# Shaping an antibody against a head decoration protein

A phenylalanine on a loop of the target, a head decoration protein from Actinomycetes, meets both chains of the starting antibody Fv. Around it lie two more phenylalanines, a lysine and a proline-threonine loop.

Target sequence: MTDIGVYETQFQSENLAWDLSSPGVPFTDGGTLDVSLFTQAQHFAKGYIPAGTVLGKKTSTGLLGPYLNTASDGRETAVGILRASVHVIQPNGTQKAKVGCALLKAFAVISVSKLPFTSATAAAGGYIDTAGQADLPTIFFAA

Starting antibody: VH: QVQLQESGPGLVAPSQSLSITCTVSGFPLSKAVINWVRQPPGKGLEWLGMILTEGDTFYNSALKSRLSISKDNSKSQVFLKMNSLHTDDTARYYCAREFQFRFDYWGQGTTVTVSS VL: DIVLTQSPASLSASVGETVTITCRASGNIDKLLAWYQQKQGKSPQLLVYYASNLADGVPSRFSGSGSGTQYSLKINSLQPDDFGSYYCQHHYLLPYTFGGGTKLEIK

Predicted complex (target, then binder):
């Protein structure tokens, strides 16, 4: 009989400390992540892309990737914040190509200091900056 | 400099429709959130509805069956349509830009009188 | 819908006085409250957002405070240019609503 040590990682509660909003108030929408736009070392080293990742939309596909102000494919405009962590490494170890997600688009209050990424930890994007805050006019970014 | 300007019909008969255009300048409408607010003569402010950056709309539930908000980003214009007008709809109508839980810029407003 | 109740509905005060206007919400609005000034015949102008943050260009003699259901706007050293109507507004959930207004008359 084998012990199931992996059980806790599958059922760990989300770290939503960055979301200061009242429950049920924010406007959320569905989308599809293009996992190839993310970097395993920066964005999903633990096999998932964390809640709080700032998202941009690639214009040519309509798919979501990490927001990056210096991008030129459409992701230079922030469109929302990932509402729940998304597992992108399958049990057999392979990476998913596309994954459905939910994103916060409006009526939210966000703690910047508690978001999962900074420019230092994720140079390829998914963090918030002043330009990204301006792209999300119905989200309040608190320190 | 940020500007919003409303234009509307002035006088409208009851049961007809109201169309007001909000023309914006000094910022890209595609990255903005616009709200509509009205103020009856000598009275307070009433929120009517809003349109988000990607076009999602939300309305005051008391008026939802009669209101429609749309926009044309290429013309920098937001449109308010209200059907089945009553004399109680006589008011000054404003558009306002919302940024992070505040209406930071307002148009001058346009007065609409609903009368036979 | 959240109802905002402003007090007083009107008040008179002299130049140099300090006045306080209150706004009570029918439910928690979590500091998502703005204050606007409207002079006669003009559009509203933003004074305060998030209960206590002054908008750009607003004199420091204006201040906002509050949390939960109780909020206030304080005007120190009243100036002749301060007369007009004041409205609170919440952004907590839809529909957005405004208070009934407070008319401030100088002298």
């Amino acid at each position: 009989m084998t012990d199931i040590g992996v059980y806790e990682t599958q059922f760990q509660s989300e770290n939503l400390a960055w979301d200061l909003s009242s429950p049920g108030v924010p406007f959320t929408d569905g989308g599809t992540l293009d996992v190839s736009l993310f970097t395993q070392a920066q964005h999903f080293a633990k096999g998932y892309i964390p809640a709080g990742t700032v998202l941009g939309k690639k214009t040519s596909t309509g798919l979501l990737g990490p927001y990056l102000n210096t991008a030129s494919d459409g992701r230079e405009t922030a469109v929302g914040i990932l509402r729940a962590s998304v597992h992108v490494i399958q049990p057999n170890g392979t990476q998913k190509a596309k994954v459905g997600c939910a994103l916060l688009k409006a009526f939210a209050v966000i703690s910047v200091s508690k978001l999962p990424f900074t420019s230092a930890t994720a140079a390829a994007g998914g963090y918030i900056d002043t330009a990204g805050q301006a792209d999300l006019p119905t989200i309040f970014f608190a320190a | 400099q940020v500007q919003l300007q409303e234009s509307g019909p002035g006088l409208v008969a009851p049961s007809q429709s109201l169309s007001i255009t909000c023309t914006v300048s000094g910022f890209p409408l595609s990255k903005a959130v616009i709200n509509w607010v009205r103020q009856p003569p000598g009275k307070g402010l009433e929120w009517l509805g809003m349109i988000l950056t990607e076009g999602d709309t939300f309305y005051n539930s008391a008026l939802k069956s009669r209101l429609s908000i749309s926009k044309d980003n290429s013309k920098s214009q937001v449109f308010l349509k209200m059907n089945s007008l009553h004399t109680d709809d006589t008011a000054r109508y404003y558009c306002a830009r919302e940024f992070q839980f505040r209406f930071d810029y307002w148009g001058q407003g346009t007065t609409v009188t609903v009368s036979s | 819908d959240i109802v905002l109740t402003q007090s007083p509905a009107s008040l008179s005060a002299s130049v140099g006085e300090t006045v306080t206007i209150t706004c009570r919400a029918s439910g928690n609005i979590d500091k998502l409250l703005a204050w606007y000034q409207q002079k006669q015949g003009k559009s509203p102008q933003l004074l305060v957002y998030y209960a206590s943050n002054l908008a750009d260009g607003v004199p420091s003699r204006f201040s906002g405070s509050g949390s939960g259901t109780q909020y206030s706007l304080k005007i120190n050293s009243l100036q002749p240019d301060d007369f007009g109507s004041y409205y609170c507004q919440h952004h907590y959930l839809l529909p957005y609503t405004f208070g009934g207004g407070t008319k401030l008359e100088i002298k």

All structures and binding effects here are computed by a model, not measured. Numbering is sequential along each chain, and each mutant is compared with its parent, the best design so far.

## The heavy-chain loops and target Phe107

Heavy-chain Met50 touches target Phe107, heavy-chain Gln100 hydrogen-bonds to the target backbone at Gln133 and Pro137, and heavy-chain Phe101 contacts target Phe107 and Phe140. What follows from changing Met50 to Ile, Gln100 to Phe and Phe101 to Trp?

Predicted binding is far weaker, with no reliable placement of the antibody. Two enlarged neighbors may crowd the loop, though no substitution is tested alone.

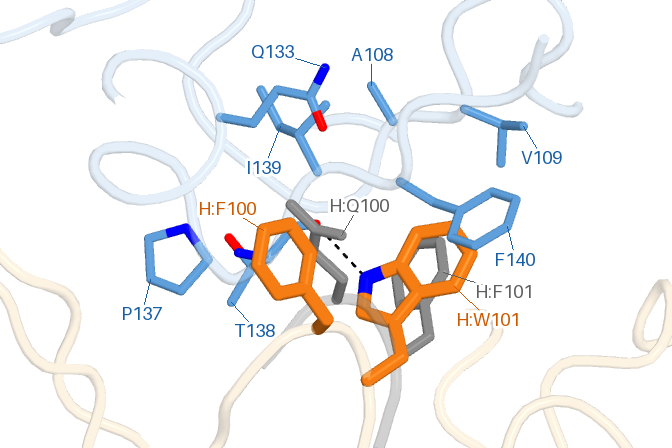
Heavy-chain Gln100 to Phe and Phe101 to Trp near target Pro137 and Phe140, with old side chains gray, new ones orange and the target blue. Throughout, dashed lines are the polar contacts of just the one model drawn; a bond that most other predictions lack is treated as absent in the text.

What about heavy-chain Gln100 to Tyr and Phe58 to Leu, with light-chain Asp30 to His? Phe58 lies against target Phe27 and Phe107, while Asp30 grazes target Ser22.

The calculation strongly disfavors this mutant and finds no convincing complex. Lost aromatic packing or added bulk could be responsible.

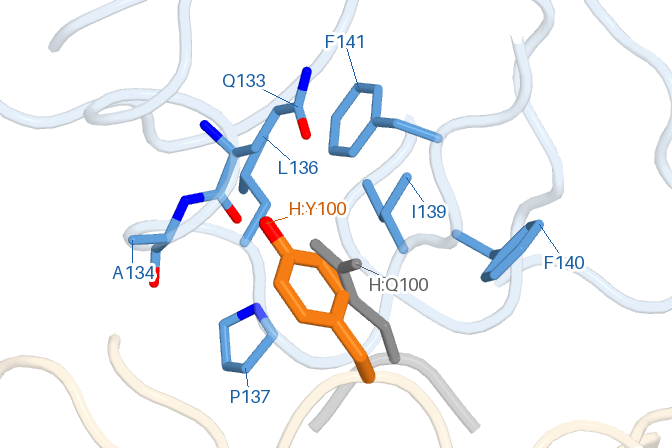
Heavy-chain Gln100 to Tyr near target Gln133, Pro137 and Phe140.

Light-chain Tyr92 hydrogen-bonds to target Ser22, and light-chain Leu94, like heavy-chain Phe101, touches target Phe107. How do Tyr92 to Phe, Leu94 to Glu and Phe101 to Arg fare together?

The mutant is superior by the score and becomes the parent. Arg101 packs against target Phe107 and Thr138 through Phe140, and hydrogen-bonds to the target backbone at Phe107, Ala108, Pro137 and Thr138. Phe92 rests on target Ser22 and Val25, Glu94 still meets Phe107, and light-chain Asp30 now bonds to Ser22. Arginine's long reach and polar tip plausibly suit these backbone groups, but credit belongs to the trio.

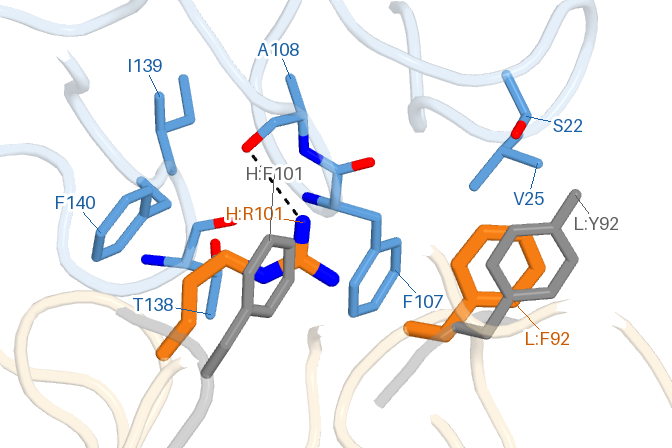
Heavy-chain Phe101 to Arg and light-chain Tyr92 to Phe, with target Ser22, Val25, Phe107 and Thr138.

Heavy-chain Glu98 leans on target Thr138. Does shortening it, Glu98 to Asp, matter?

Predicted binding is weaker. Aspartate only brushes target Pro137 and Thr138, and heavy-chain Glu54 loses its salt bridge to target Lys57. With charge unchanged, reach seems to count.

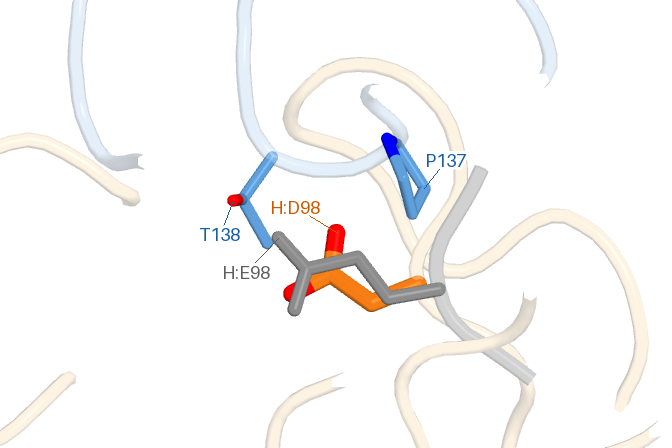
Heavy-chain Glu98 to Asp beside target Pro137 and Thr138.

Next to the ring of target Phe107, what does light-chain Glu94 to Ile do?

The score hardly moves, so glutamate stays. Isoleucine also contacts the ring, while light-chain Tyr96 loses its packing there. The position apparently accepts either a charged or a nonpolar side chain.

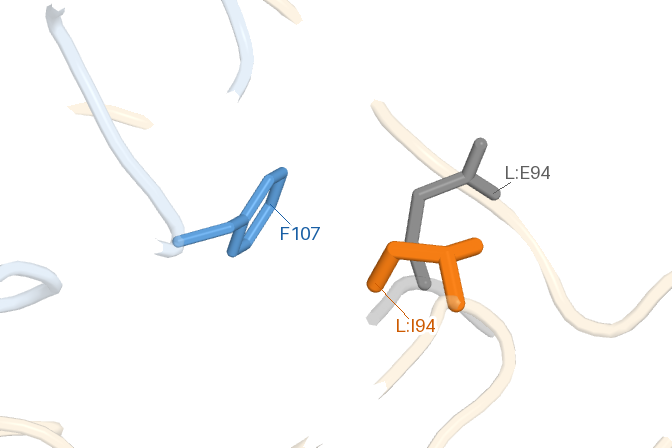
Light-chain Glu94 to Ile beside target Phe107.

Heavy-chain Arg102 has no lasting contact with the target. Can Arg102 to Ser make a difference?

It is favored by the calculation and carried forward. Serine makes no stable contact either, but heavy-chain Leu52 and Phe99 gain packing on target Phe107 and Pro137, respectively. Other contacts lapse, including the bond from heavy-chain Arg101 to target Ala108. The benefit is probably indirect, perhaps through how the loop settles.

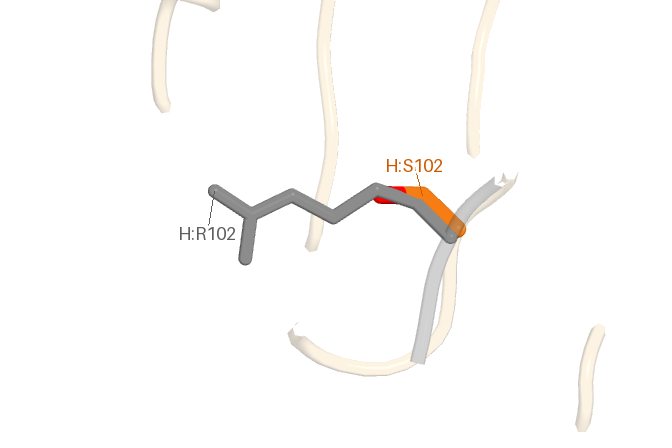
Heavy-chain Arg102 to Ser, with no target residue near enough to draw.

## The flanks, from target Ser22 to Pro137 and Phe140

Light-chain Asp30 bonds to target Ser22, while light-chain Leu32 and Leu93 cover target Val109 and Val25. What comes of Asp30 to Gly, Leu32 to Asp and Leu93 to Glu?

The result is far inferior by the score. Gly30 and Glu93 lose steady contact, and Asp32 scarcely reaches Val109. Removing a hydrogen bond and setting acids beside valines may both contribute.

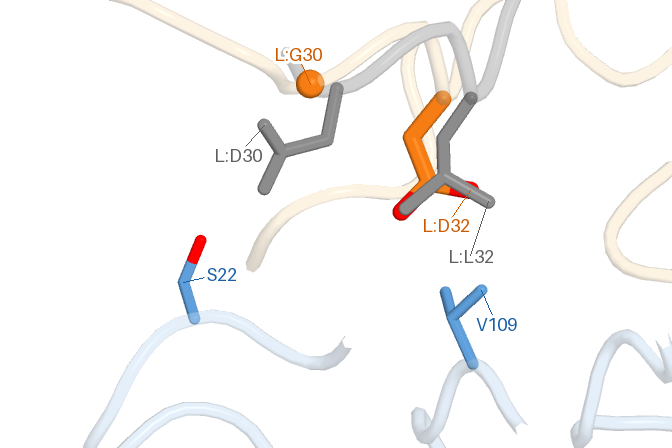
Light-chain Leu32 to Asp and Asp30 to Gly, with target Ser22 and Val109.

In the heavy chain, Val33 sits on target Pro137 and Thr138, Phe58 on target Phe27 and Phe107, and Gln100 now meets target Pro137 and Phe140. How does the model treat Val33 to Tyr, Phe58 to Ile and Gln100 to Met?

It predicts much weaker binding and cannot place the antibody with confidence. Tyrosine may be too large for valine's space, but the other substitutions cloud that reading.

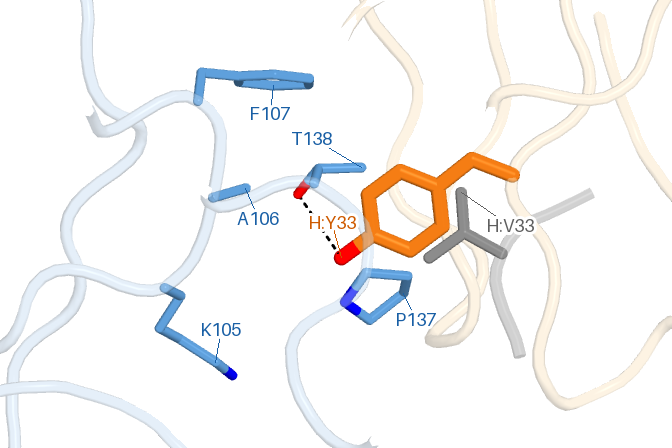
Heavy-chain Val33 to Tyr near target Phe107, Pro137 and Thr138.

Light-chain Tyr50 rests against target Phe140. What if the only substitution is Tyr50 to Lys?

This is heavily disfavored by the calculation, leaving the binding geometry uncertain. A flexible, charged side chain is likely a poor replacement for ring-against-ring packing.

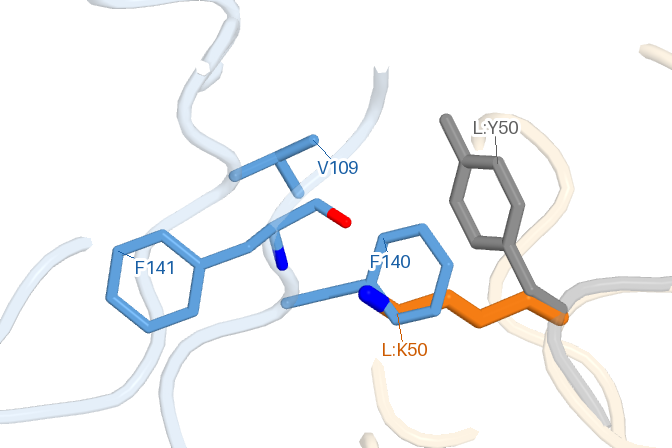
Light-chain Tyr50 to Lys, overlaid on the parent's pose near target Val109 and Phe140.

Does light-chain Phe92, which touches target Ser22 and Val25, behave differently without its ring, as Phe92 to Leu?

Predicted binding is about the same, and phenylalanine remains. Leucine keeps the Val25 contact while several others shift, so nonpolar contact there may suffice.

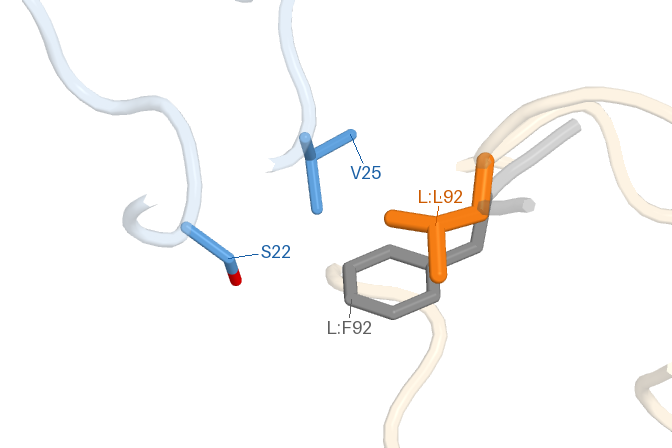
Light-chain Phe92 to Leu beside target Ser22 and Val25.

Back at target Pro137 and Thr138, what is the effect of heavy-chain Val33 to Pro?

By the score, the mutant is far inferior. Proline touches the same pair, but heavy-chain Lys31 loses target Thr77 and heavy-chain Glu54 loses target Lys57. Its constrained backbone may disturb the surrounding loops.

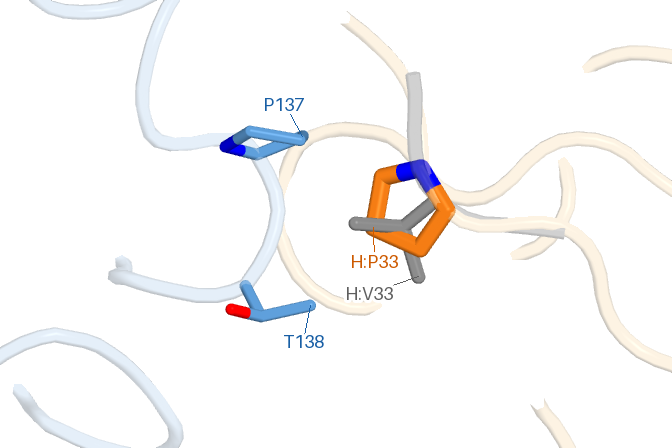
Heavy-chain Val33 to Pro against target Pro137 and Thr138.

Light-chain Tyr96 only skims target Phe107. How does Tyr96 to Asp fare?

The calculation disfavors it. Aspartate holds no contact, and heavy-chain Leu52 slips off Phe107, suggesting that tyrosine supports the packing around that ring.

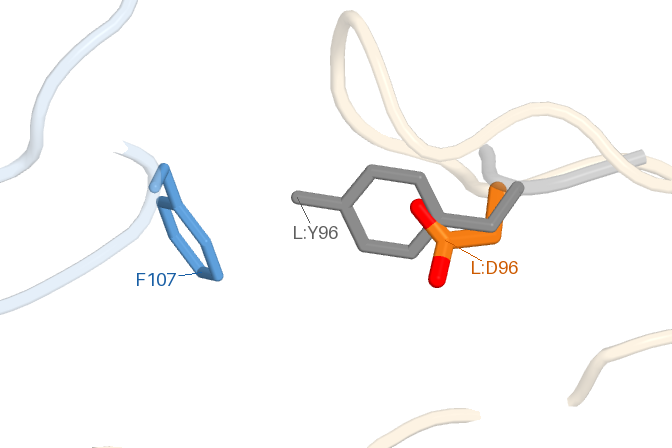
Light-chain Tyr96 to Asp near target Phe107.

What happens when a polar side chain faces target Pro137 and Thr138, through heavy-chain Val33 to Asn?

Predicted binding is much weaker. Asparagine touches Pro137 and hydrogen-bonds to Thr138, yet heavy-chain Leu52 and Phe99 lose their packing on target Phe107 and Pro137. Taken with proline, this suggests that valine's particular shape matters more than an added bond.

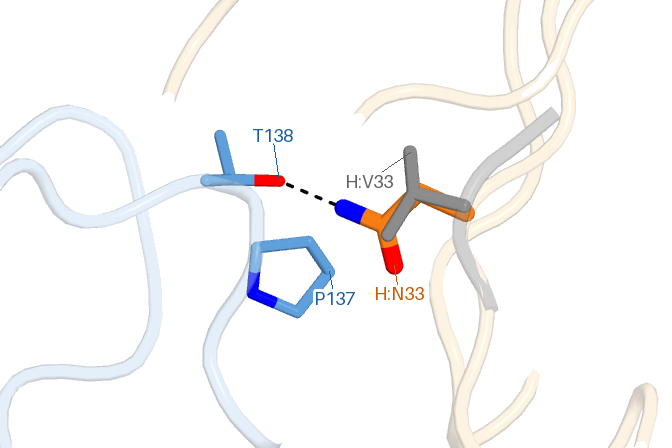
Heavy-chain Val33 to Asn against target Pro137 and Thr138.

## The rim and the aromatic center

Light-chain Leu93 lies on target Val25. Where does Leu93 to Lys lead?

Predicted binding is stronger, and this mutant becomes the parent. Lysine has no persistent target partner, so the contacts do not explain the gain.

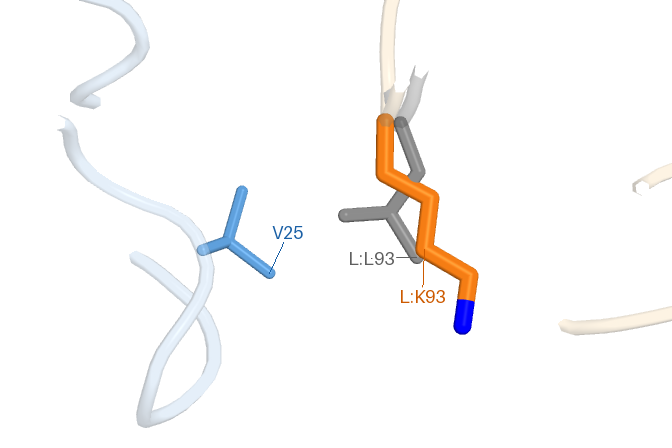
Light-chain Leu93 to Lys near target Val25.

Heavy-chain Phe58 meets target Phe27 and Phe107, heavy-chain Phe99 meets target Ala134 and Pro137, and light-chain Tyr50 meets target Phe140. What of Phe58 to Asn, Phe99 to Val and Tyr50 to Lys?

The set is strongly disfavored by the calculation, and no dependable complex emerges. Tyr50 to Lys, already costly alone, could account for this.

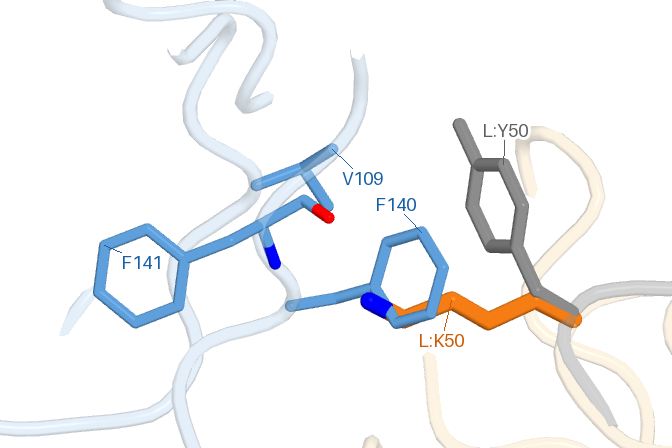
Light-chain Tyr50 to Lys, superimposed on the parent's pose beside target Phe140 and Phe141.

How do heavy-chain Leu52 to Tyr, Phe99 to Leu and Arg101 to Asn combine? The original residues touch, in turn, target Phe27 and Phe107, Ala134 and Pro137, and Phe107 and Thr138.

This mutant is far inferior by the score, with its docking unresolved. Crowding at one position and lost reach at the others are possible causes that cannot be separated.

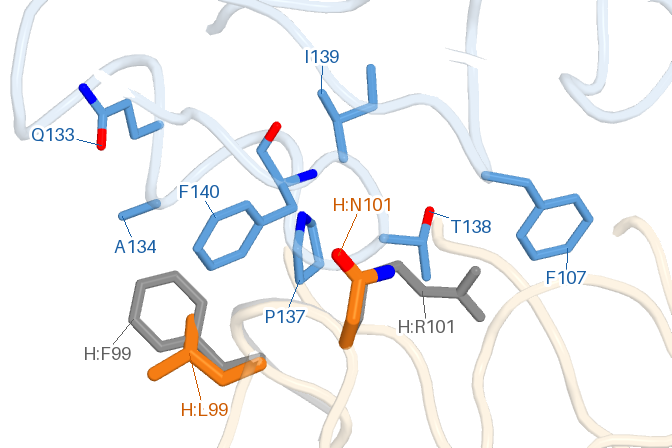
Heavy-chain Arg101 to Asn and Phe99 to Leu, overlaid on the parent's pose near target Phe107, Ala134 and Pro137.

Heavy-chain Lys31 touches target Thr77 and pairs with target Asp135, heavy-chain Phe58 spans target Phe27 and Phe107, and light-chain Glu94 now lacks a steady partner. What do Lys31 to Asn, Phe58 to Leu and Glu94 to Tyr yield?

They give far weaker predicted binding and no trustworthy arrangement of the complex. Losing the salt bridge, the ring or both may be the reason.

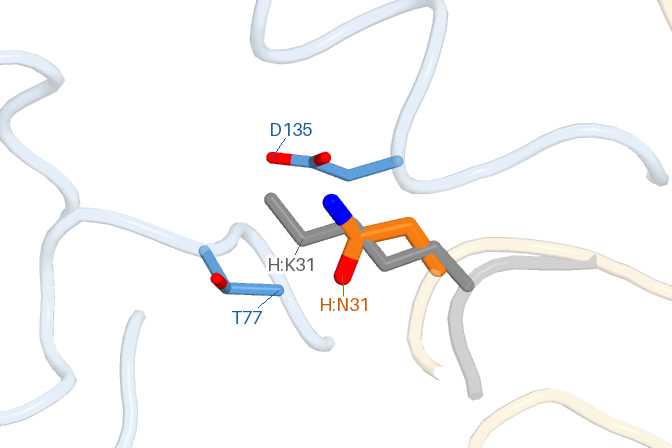
Heavy-chain Lys31 to Asn near target Thr77 and Asp135.

## The whole interface

The best design carries heavy-chain Phe101 to Arg and Arg102 to Ser, with light-chain Tyr92 to Phe, Leu93 to Lys and Leu94 to Glu. Its predicted binding is far stronger than the starting antibody's, and its interface is confidently modelled.

Final antibody: VH: QVQLQESGPGLVAPSQSLSITCTVSGFPLSKAVINWVRQPPGKGLEWLGMILTEGDTFYNSALKSRLSISKDNSKSQVFLKMNSLHTDDTARYYCAREFQRSFDYWGQGTTVTVSS VL: DIVLTQSPASLSASVGETVTITCRASGNIDKLLAWYQQKQGKSPQLLVYYASNLADGVPSRFSGSGSGTQYSLKINSLQPDDFGSYYCQHHFKEPYTFGGGTKLEIK

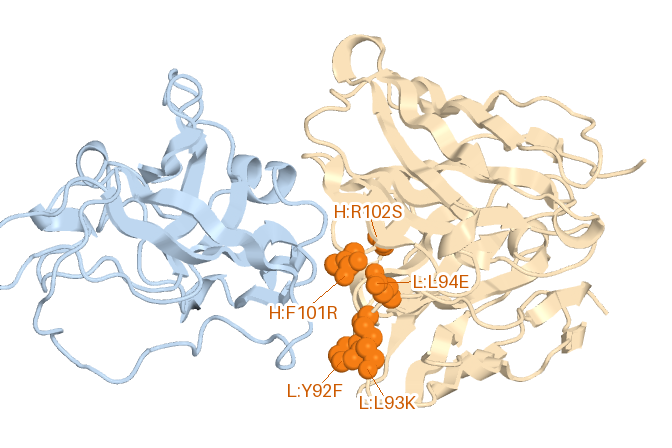
The final complex, with the target pale blue, the antibody pale orange and substituted side chains as orange spheres.

The predictions favor nonpolar cover for the target's phenylalanines: heavy-chain Leu52 and Phe58 on Phe27 and Phe107, and light-chain Tyr50 on Phe140. At target Pro137 and Thr138, they prefer compact heavy-chain Val33 and the reach of heavy-chain Glu98. Nearby, they favor heavy-chain Arg101, though only tested in combination, followed by a small serine. Salt bridges frame the modelled site, joining heavy-chain Glu54 and Asp56 to target Lys105, Glu54 to target Lys57, and heavy-chain Lys31 to target Asp135.

In the light chain, positions 92 and 94 tolerate some variety, and lysine is preferred to leucine at 93. The predictions argue against proline or asparagine at heavy-chain 33, a shorter acid at heavy-chain 98, lysine at light-chain 50 and aspartate at light-chain 96. Replacing heavy-chain Phe58 or Gln100 also looks risky, although that evidence comes entirely from combined substitutions.